Interviewer: The target is glutathione peroxidase from Janthinobacterium, possibly just one domain: MTPMNDTTTLPPLPDRLSIDPSSLYHVAAVFENDVGIRFNDKERLDVEEYCISERWIKVASTKSLDRRGRPLQIKLKGKVEAFYR

The starting nanobody is: DVQLVESGGGLVQPGGSLRLSCAASGFTSSIDAMGWFRQAPGKEREFIGAIRIGFSSIYYAISERGRFTISRDNSKNTLYLQMNSLRPEDTAVYYCAASTEYIDDLGIASDYSYWGQGTLVTVSS

The predicted pose of the binder on its target:
Amino acid sequence: MTPMNDTTTLPPLPDRLSIDPSSLYHVAAVFENDVGIRFNDKERLDVEEYCISERWIKVASTKSLDRRGRPLQIKLKGKVEAFYR
Amino acid sequence: DVQLVESGGGLVQPGGSLRLSCAASGFTSSIDAMGWFRQAPGKEREFIGAIRIGFSSIYYAISERGRFTISRDNSKNTLYLQMNSLRPEDTAVYYCAASTEYIDDLGIASDYSYWGQGTLVTVSS
Repeated sequence: MTPMNDTTTLPPLPDRLSIDPSSLYHVAAVFENDVGIRFNDKERLDVEEYCISERWIKVASTKSLDRRGRPLQIKLKGKVEAFYR
Repeated sequence: DVQLVESGGGLVQPGGSLRLSCAASGFTSSIDAMGWFRQAPGKEREFIGAIRIGFSSIYYAISERGRFTISRDNSKNTLYLQMNSLRPEDTAVYYCAASTEYIDDLGIASDYSYWGQGTLVTVSS
């Protein structure tokens, strides 16, 4: 059993992380805490997934919709930093 | 007891600003999303915007024109709605909603399990 109930120790932020629980890259233990994302040194408030080593974020579009009428996900390339708030 | 308590409503002149707050308390499960809705007299409840807590990702209704800003105080579990350039048609009861489960489309009111009692905003001369 891992000691994940240690409230003074935060899990390392992964290289790739998705907000979507159905994603392979979703890590529930990380989301027990609030996570912030900077993209090109500026905090973003539209991120749905990131990858630090591949230098991208996926964000919800404000202008484009998918087939169900929901915001289309757009991939942006750049410097990514993740942090616990 | 799980509670969402809205505050900050009141009477304001056209062109004015108000900041609404929604304080969440009593949740034993992590909140996945919090949102703002409003209901004007004689109209259906309308989505304004929401935050998904994980990355602090903010979503606004497609009809939103940039007069309203959602933010969150991470230390107080409090959601804010900053409303600028208010117009008489913004007169409504403003509701805070929350879910402890993932909601695919944050604009669907029936998918939120927790609701506040609302705060009245009146925009009038």

Where do they meet?

Designer: These structures and outcomes are all computed predictions, with no binding measurements behind them. Numbering runs sequentially along each chain. The binder's CDR2 loop sets Phe55 in a largely hydrophobic pocket, while Gly54 and Ile58 form backbone hydrogen bonds with target Val35 and Leu45. CDR3 reaches the target loops around Pro21 and Arg70, and framework Arg72 forms a salt bridge with target Asp34.

Interviewer: Take that nanobody as the baseline. True or false: with Phe55Leu, it no longer binds as well.

Designer: True, predicted binding is far weaker. Phe55 nestles among target residues including Leu17, Ile19, Phe31, Val35 and Val47. With leucine, no reliable binding arrangement emerges, perhaps because it underfills the pocket.

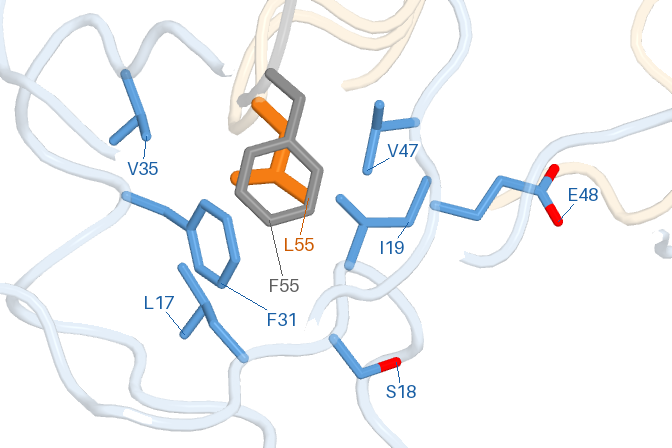
Phe55Leu is shown with the old side chain gray, the new one orange, and target residues, including Ile19, Phe31 and Val47, blue. The close-ups each come from a single predicted structure, whose polar contacts are dashed; only those that persist from model to model count as bonds in the text.

Interviewer: Does the Tyr59Ala, Tyr102Phe mutant improve on the baseline?

Designer: No, computed binding declines sharply. Tyr59 hydrogen-bonds to target Glu48 and touches Ala60, while CDR3's Tyr102 rests against target Asp20 and Pro21. The mutant cannot be placed reliably, and either replacement could be responsible.

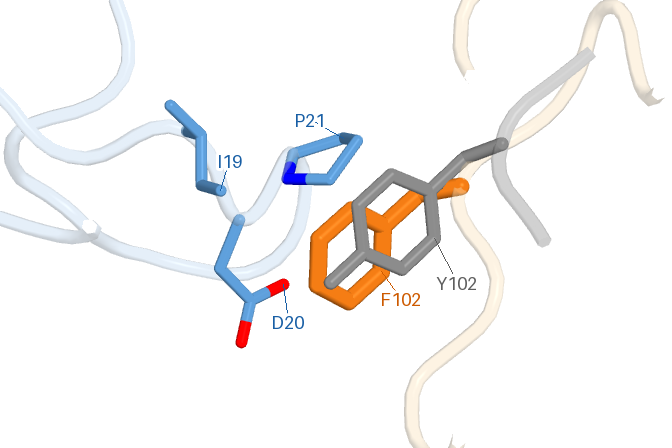
Tyr102Phe appears beside target Ile19, Asp20 and Pro21.

Interviewer: How does Tyr102Arg change affinity?

Designer: It is expected to fall greatly, with no clear docking position. Arginine could in principle pair with target Asp20, but a ring against target Pro21 seems more useful.

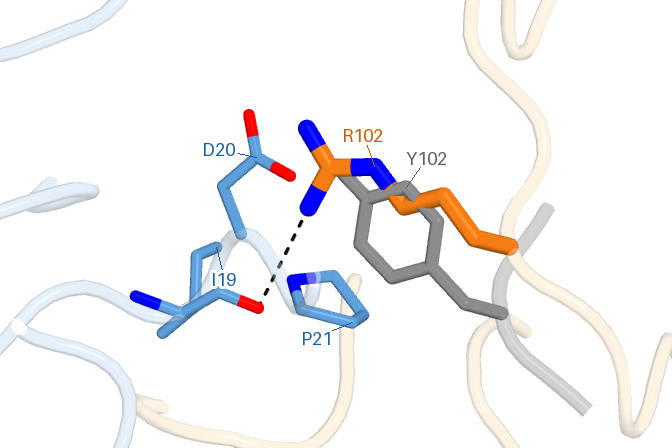
Tyr102Arg appears beside target Ile19, Asp20 and Pro21.

Interviewer: True or false: with Ile53Pro and Tyr102Trp, binding falls below the baseline.

Designer: False, predicted binding is about equal, so neither is kept. Proline grazes target Asp34 as isoleucine does. Tryptophan covers target Asp20 and Pro21 and adds Ile19, suggesting another aromatic ring can serve.

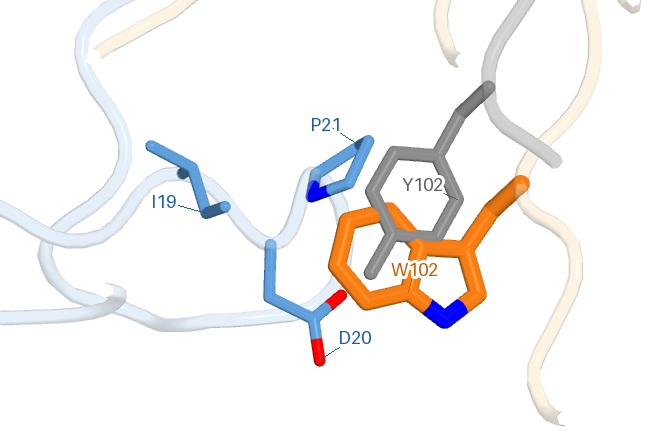
Tyr102Trp is drawn with target Ile19, Asp20 and Pro21.

Interviewer: Compared with the baseline, does Phe55Ser with Ile58Leu improve binding?

Designer: No, modelled binding drops steeply, leaving no dependable complex. Small, polar serine probably leaves the pocket empty, though the replacement beside target Leu45 could also contribute.

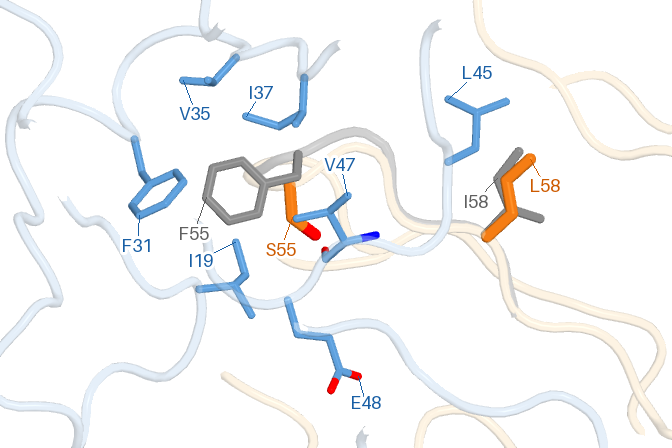
Phe55Ser and Ile58Leu are overlaid on the earlier pose, with target Phe31, Val35 and Leu45.

Interviewer: What does Asp104Tyr do to affinity?

Designer: It raises predicted affinity and becomes the baseline. This CDR3 position trades a salt bridge with target Arg70 for contact with both Arg68 and Arg70. An aromatic face can lie along arginine side chains, which may outweigh an exposed charge pair.

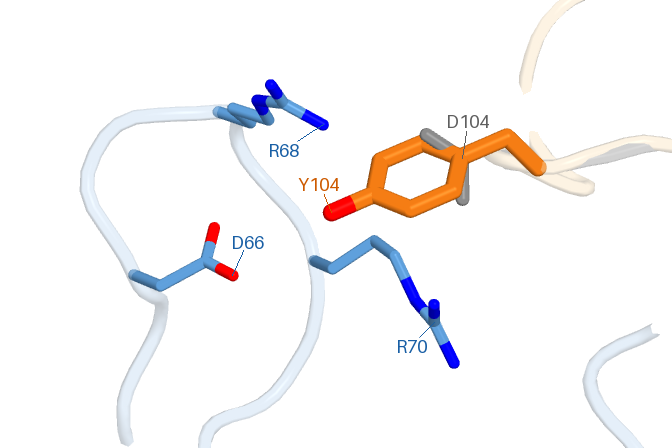
Asp104Tyr appears with target Asp66, Arg68 and Arg70.

Interviewer: True or false: Gly54Ala, Tyr102Phe and Tyr104Asp together weaken binding.

Designer: True, the prediction is far worse, with no trustworthy placement. The mutant undoes the last gain, removes a hydroxyl near target Asp20, and adds a methyl where the backbone meets target Val35. Their effects cannot be separated.

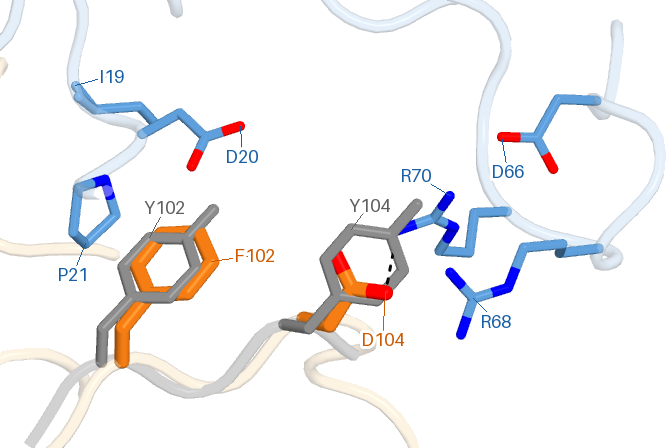
Tyr102Phe and Tyr104Asp appear with target Asp20, Pro21, Arg68 and Arg70.

Interviewer: Does the Tyr102Ala mutant bind better than the baseline?

Designer: No, computed binding declines greatly and the docking becomes uncertain. Alanine presumably cannot cover target Asp20 and Pro21. Alongside the arginine and tryptophan results, that suggests a need for a broad ring.

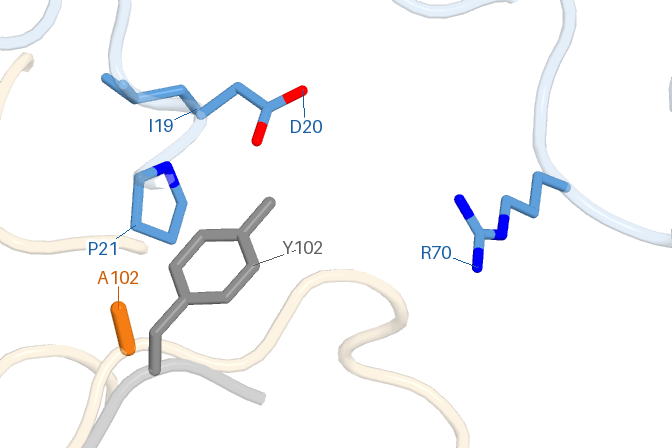
Tyr102Ala is drawn with target Asp20, Pro21 and Arg70.

Interviewer: How do Gly54Leu and Phe55Trp change affinity?

Designer: They lower predicted affinity sharply, giving no convincing fit. Leucine may crowd the backbone bond to target Val35, tryptophan may overfill the pocket, or both.

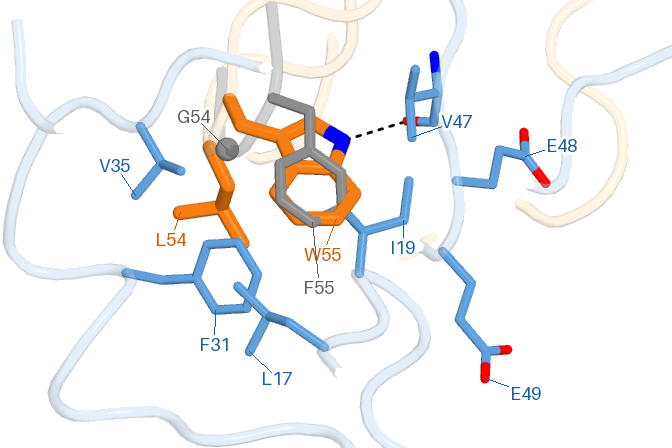
Gly54Leu and Phe55Trp appear among target Ile19, Phe31, Val35 and Val47.

Interviewer: True or false: with Gly54Trp, the nanobody binds less well than the baseline.

Designer: True, far less well as modelled, and its position is unresolved. Having no side chain probably lets glycine bring its backbone close to target Val35, where a bulky ring would interfere.

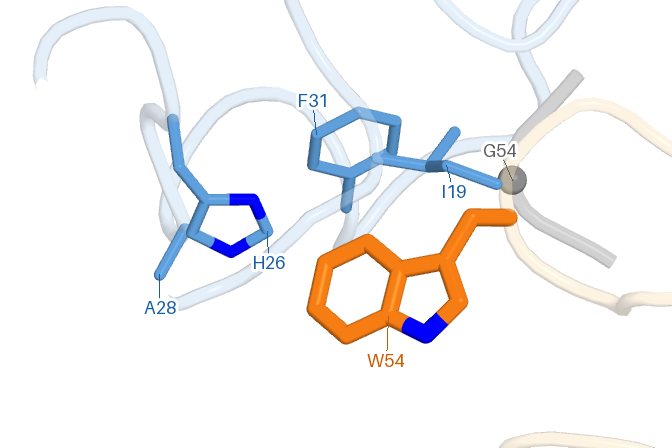
Gly54Trp appears with target Ile19, His26, Ala28 and Phe31.

Interviewer: Does Ser57Val improve on the baseline?

Designer: No, predicted binding is on a par, so serine stays. Valine keeps contact with target Asp46 but loses the hydrogen bond to the target's Val47 backbone. Its extra nonpolar surface may compensate.

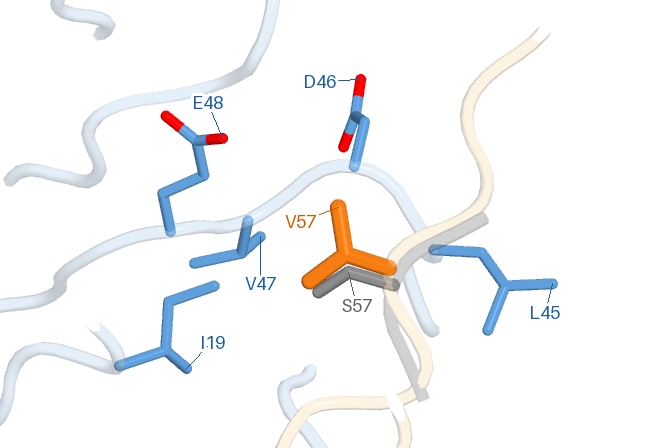
Ser57Val is drawn with target Asp46, Val47 and Glu48.

Interviewer: How do Arg52Leu and Tyr104Trp affect affinity?

Designer: Computed affinity falls a long way, without a credible complex. Arg52 leans on target Ile19 but lies near the like-charged target Arg70. Any relief from that repulsion seems outweighed, whether by lost contact or by a larger ring against target Arg68 and Arg70.

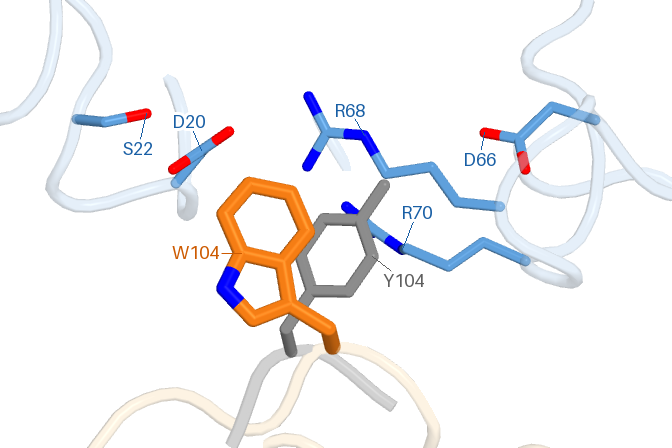
Tyr104Trp appears with target Asp20, Arg68 and Arg70.

Interviewer: True or false: with Ser57Thr, binding falls below the baseline.

Designer: False, it is predicted to bind better, and this becomes the baseline. Threonine retains the contact with target Asp46 and the bond to the target's Val47 backbone, and now also presses against Val47. It apparently combines serine's hydroxyl with valine's branching.

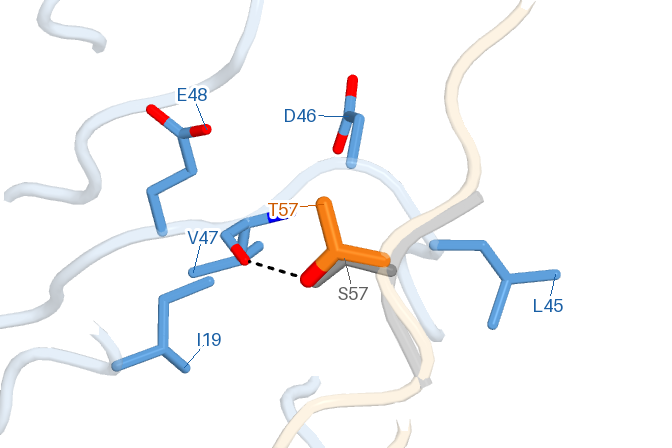
Ser57Thr is drawn with target Asp46, Val47 and Glu48.

Interviewer: Does Gly54Met with Phe55Asp improve binding over that baseline?

Designer: No, modelled binding declines severely, with no settled arrangement. Methionine adds bulk beside target Val35, and aspartate brings charge into a greasy pocket bordered by target Glu48. Either could be costly.

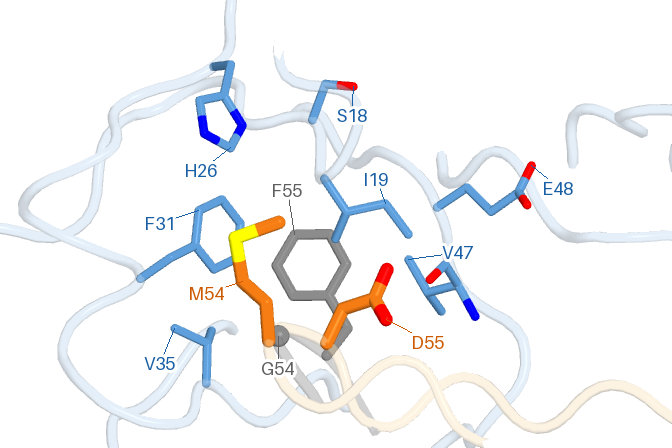
Gly54Met and Phe55Asp are overlaid on the earlier pose, with target Phe31, Val35 and Glu48.

Interviewer: How do Ile53Phe and Ser56Gly change affinity?

Designer: Predicted affinity rises, and both join the baseline. Position 53 shifts its light touch from target Asp34 to Ile19. Position 56 gives up a hydrogen bond to target Arg85 and merely brushes Leu45. Binder Asn74 gains a hydrogen bond to target Asp34, so the pair may subtly reseat the nanobody.

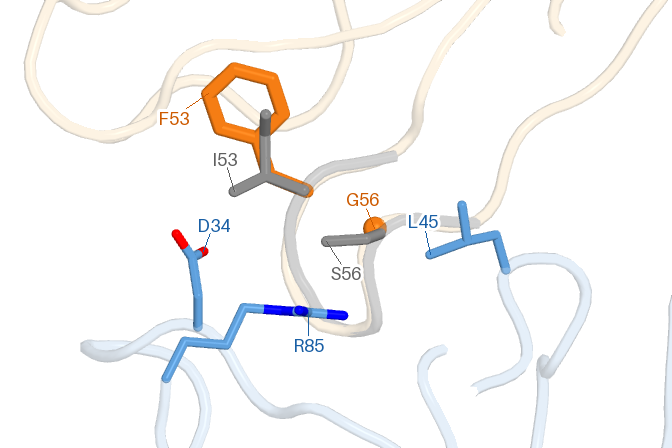
Ile53Phe and Ser56Gly appear with target Asp34, Leu45 and Arg85.

Interviewer: True or false: Phe53Ile, Asp105Pro and Asp111Asn together weaken binding.

Designer: True, computed binding is much weaker. Position 53 returns toward target Asp34, position 105 skims target Arg70 instead of Arg68 and Gly69, and position 111 makes no lasting contact. Binder Asn74 loses its bond and Tyr104 leaves target Arg68, although Phe55's backbone gains a bond to target Arg85. No single replacement can be blamed from this mutant.

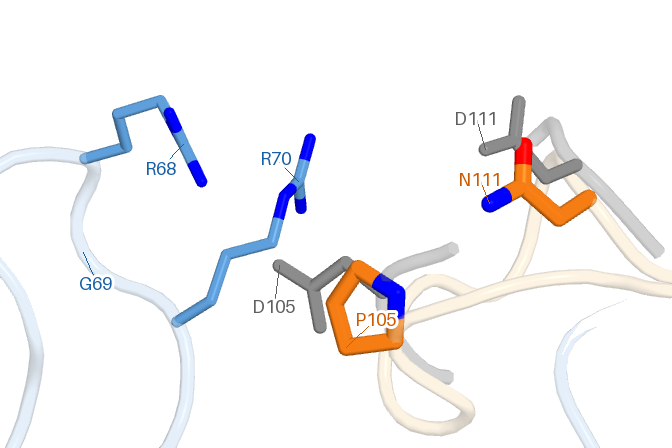
Asp105Pro and Asp111Asn appear with target Arg68, Gly69 and Arg70.

Interviewer: Does Phe53Ile alone improve on the baseline?

Designer: No, predicted binding declines greatly. Isoleucine again grazes target Asp34 rather than Ile19, and binder Asn74 loses its bond. Phe53 therefore matters, at least alongside Gly56. Its faint contact hardly explains so large an effect, so it may support the loop's shape.

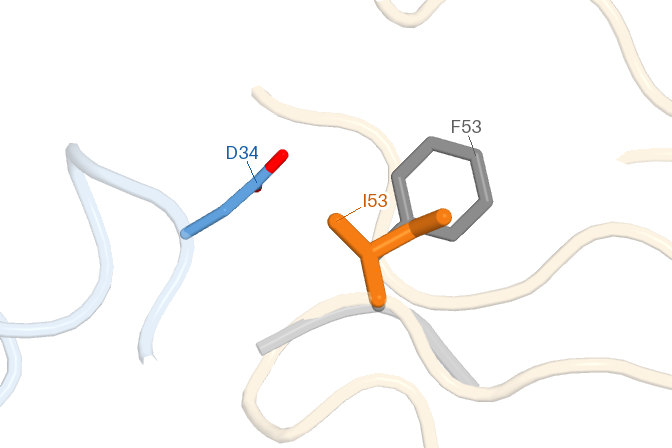
Phe53Ile is drawn beside target Asp34.

Interviewer: What do Ser30Arg, Ile58Leu and Asp105Pro do to affinity?

Designer: They raise modelled affinity, making a new baseline. In CDR1, Arg30 hydrogen-bonds to the target's Phe31 backbone, whereas serine has no consistent partner. Leu58 preserves the contacts with target Leu45, and Pro105 settles against target Arg70. Binder Tyr104 leaves target Arg68 to meet Pro71 and hydrogen-bond with Glu48. Binder Arg52 no longer sits close to target Arg70. The credit belongs to the set, which also loses binder Asn74's bond, so that bond seems dispensable.

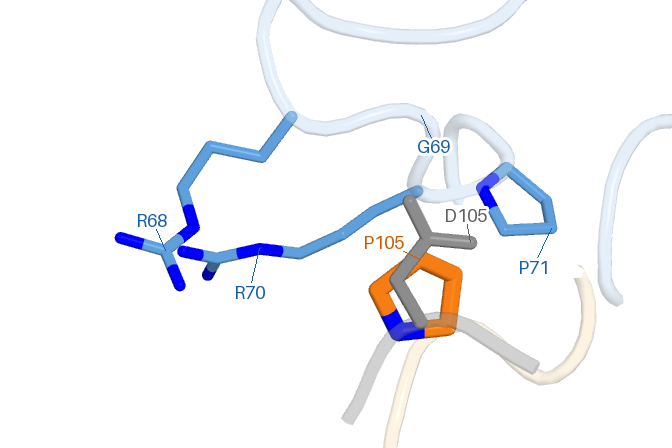
Asp105Pro appears with target Arg68, Gly69, Arg70 and Pro71.

Interviewer: True or false: with Gly56Ala, the nanobody binds less well than the baseline.

Designer: True, predicted binding is weaker, so glycine stays. Alanine still brushes target Leu45 and just reaches Arg85, which gains a hydrogen bond to binder Phe55's backbone. These contacts do not explain the decline; glycine may suit this turn better.

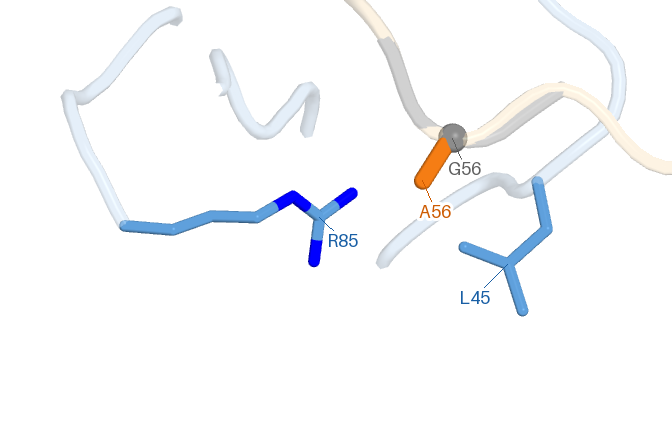
Gly56Ala is drawn with target Leu45 and Arg85.

Interviewer: Which design comes out best overall?

Designer: The one carrying Ser30Arg, Ile53Phe, Ser56Gly, Ser57Thr, Ile58Leu, Asp104Tyr and Asp105Pro. It is predicted to bind far better than the start, with a confidently modelled interface. Its sequence is: DVQLVESGGGLVQPGGSLRLSCAASGFTSRIDAMGWFRQAPGKEREFIGAIRFGFGTLYYAISERGRFTISRDNSKNTLYLQMNSLRPEDTAVYYCAASTEYIYPLGIASDYSYWGQGTLVTVSS

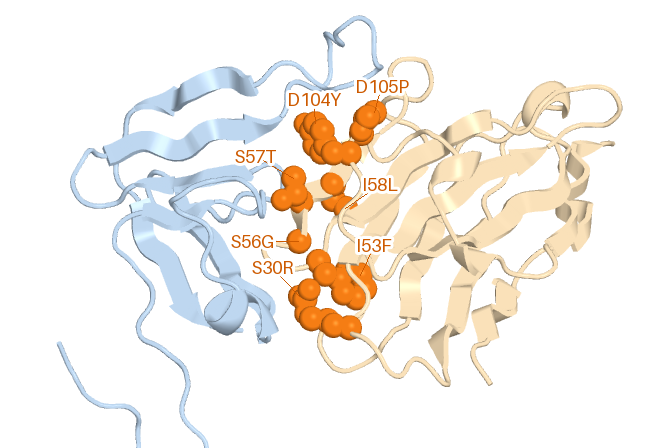
The whole final complex shows the target pale blue, the binder pale orange, and side chains that differ from the start as orange spheres.

Interviewer: What does this target want from a binder?

Designer: The predictions favor phenylalanine at binder position 55 in the hydrophobic pocket, with backbone bonds from Gly54 and Leu58 to target Val35 and Leu45. Around them, they favor Phe53 with Gly56, and threonine at 57 for both hydrogen bonding and close contact. In CDR3 they favor tyrosine or tryptophan at 102 against target Pro21, and tyrosine at 104 against target Arg70. Binder Arg30, Leu58 and Pro105 are supported only as a group, while Arg52, Tyr59, Ile62 and Arg72 make contacts whose individual worth is unknown. The predictions argue against shrinking Phe55 or making it polar, adding bulk at 54 or 56, restoring isoleucine at 53, and removing the ring at 102.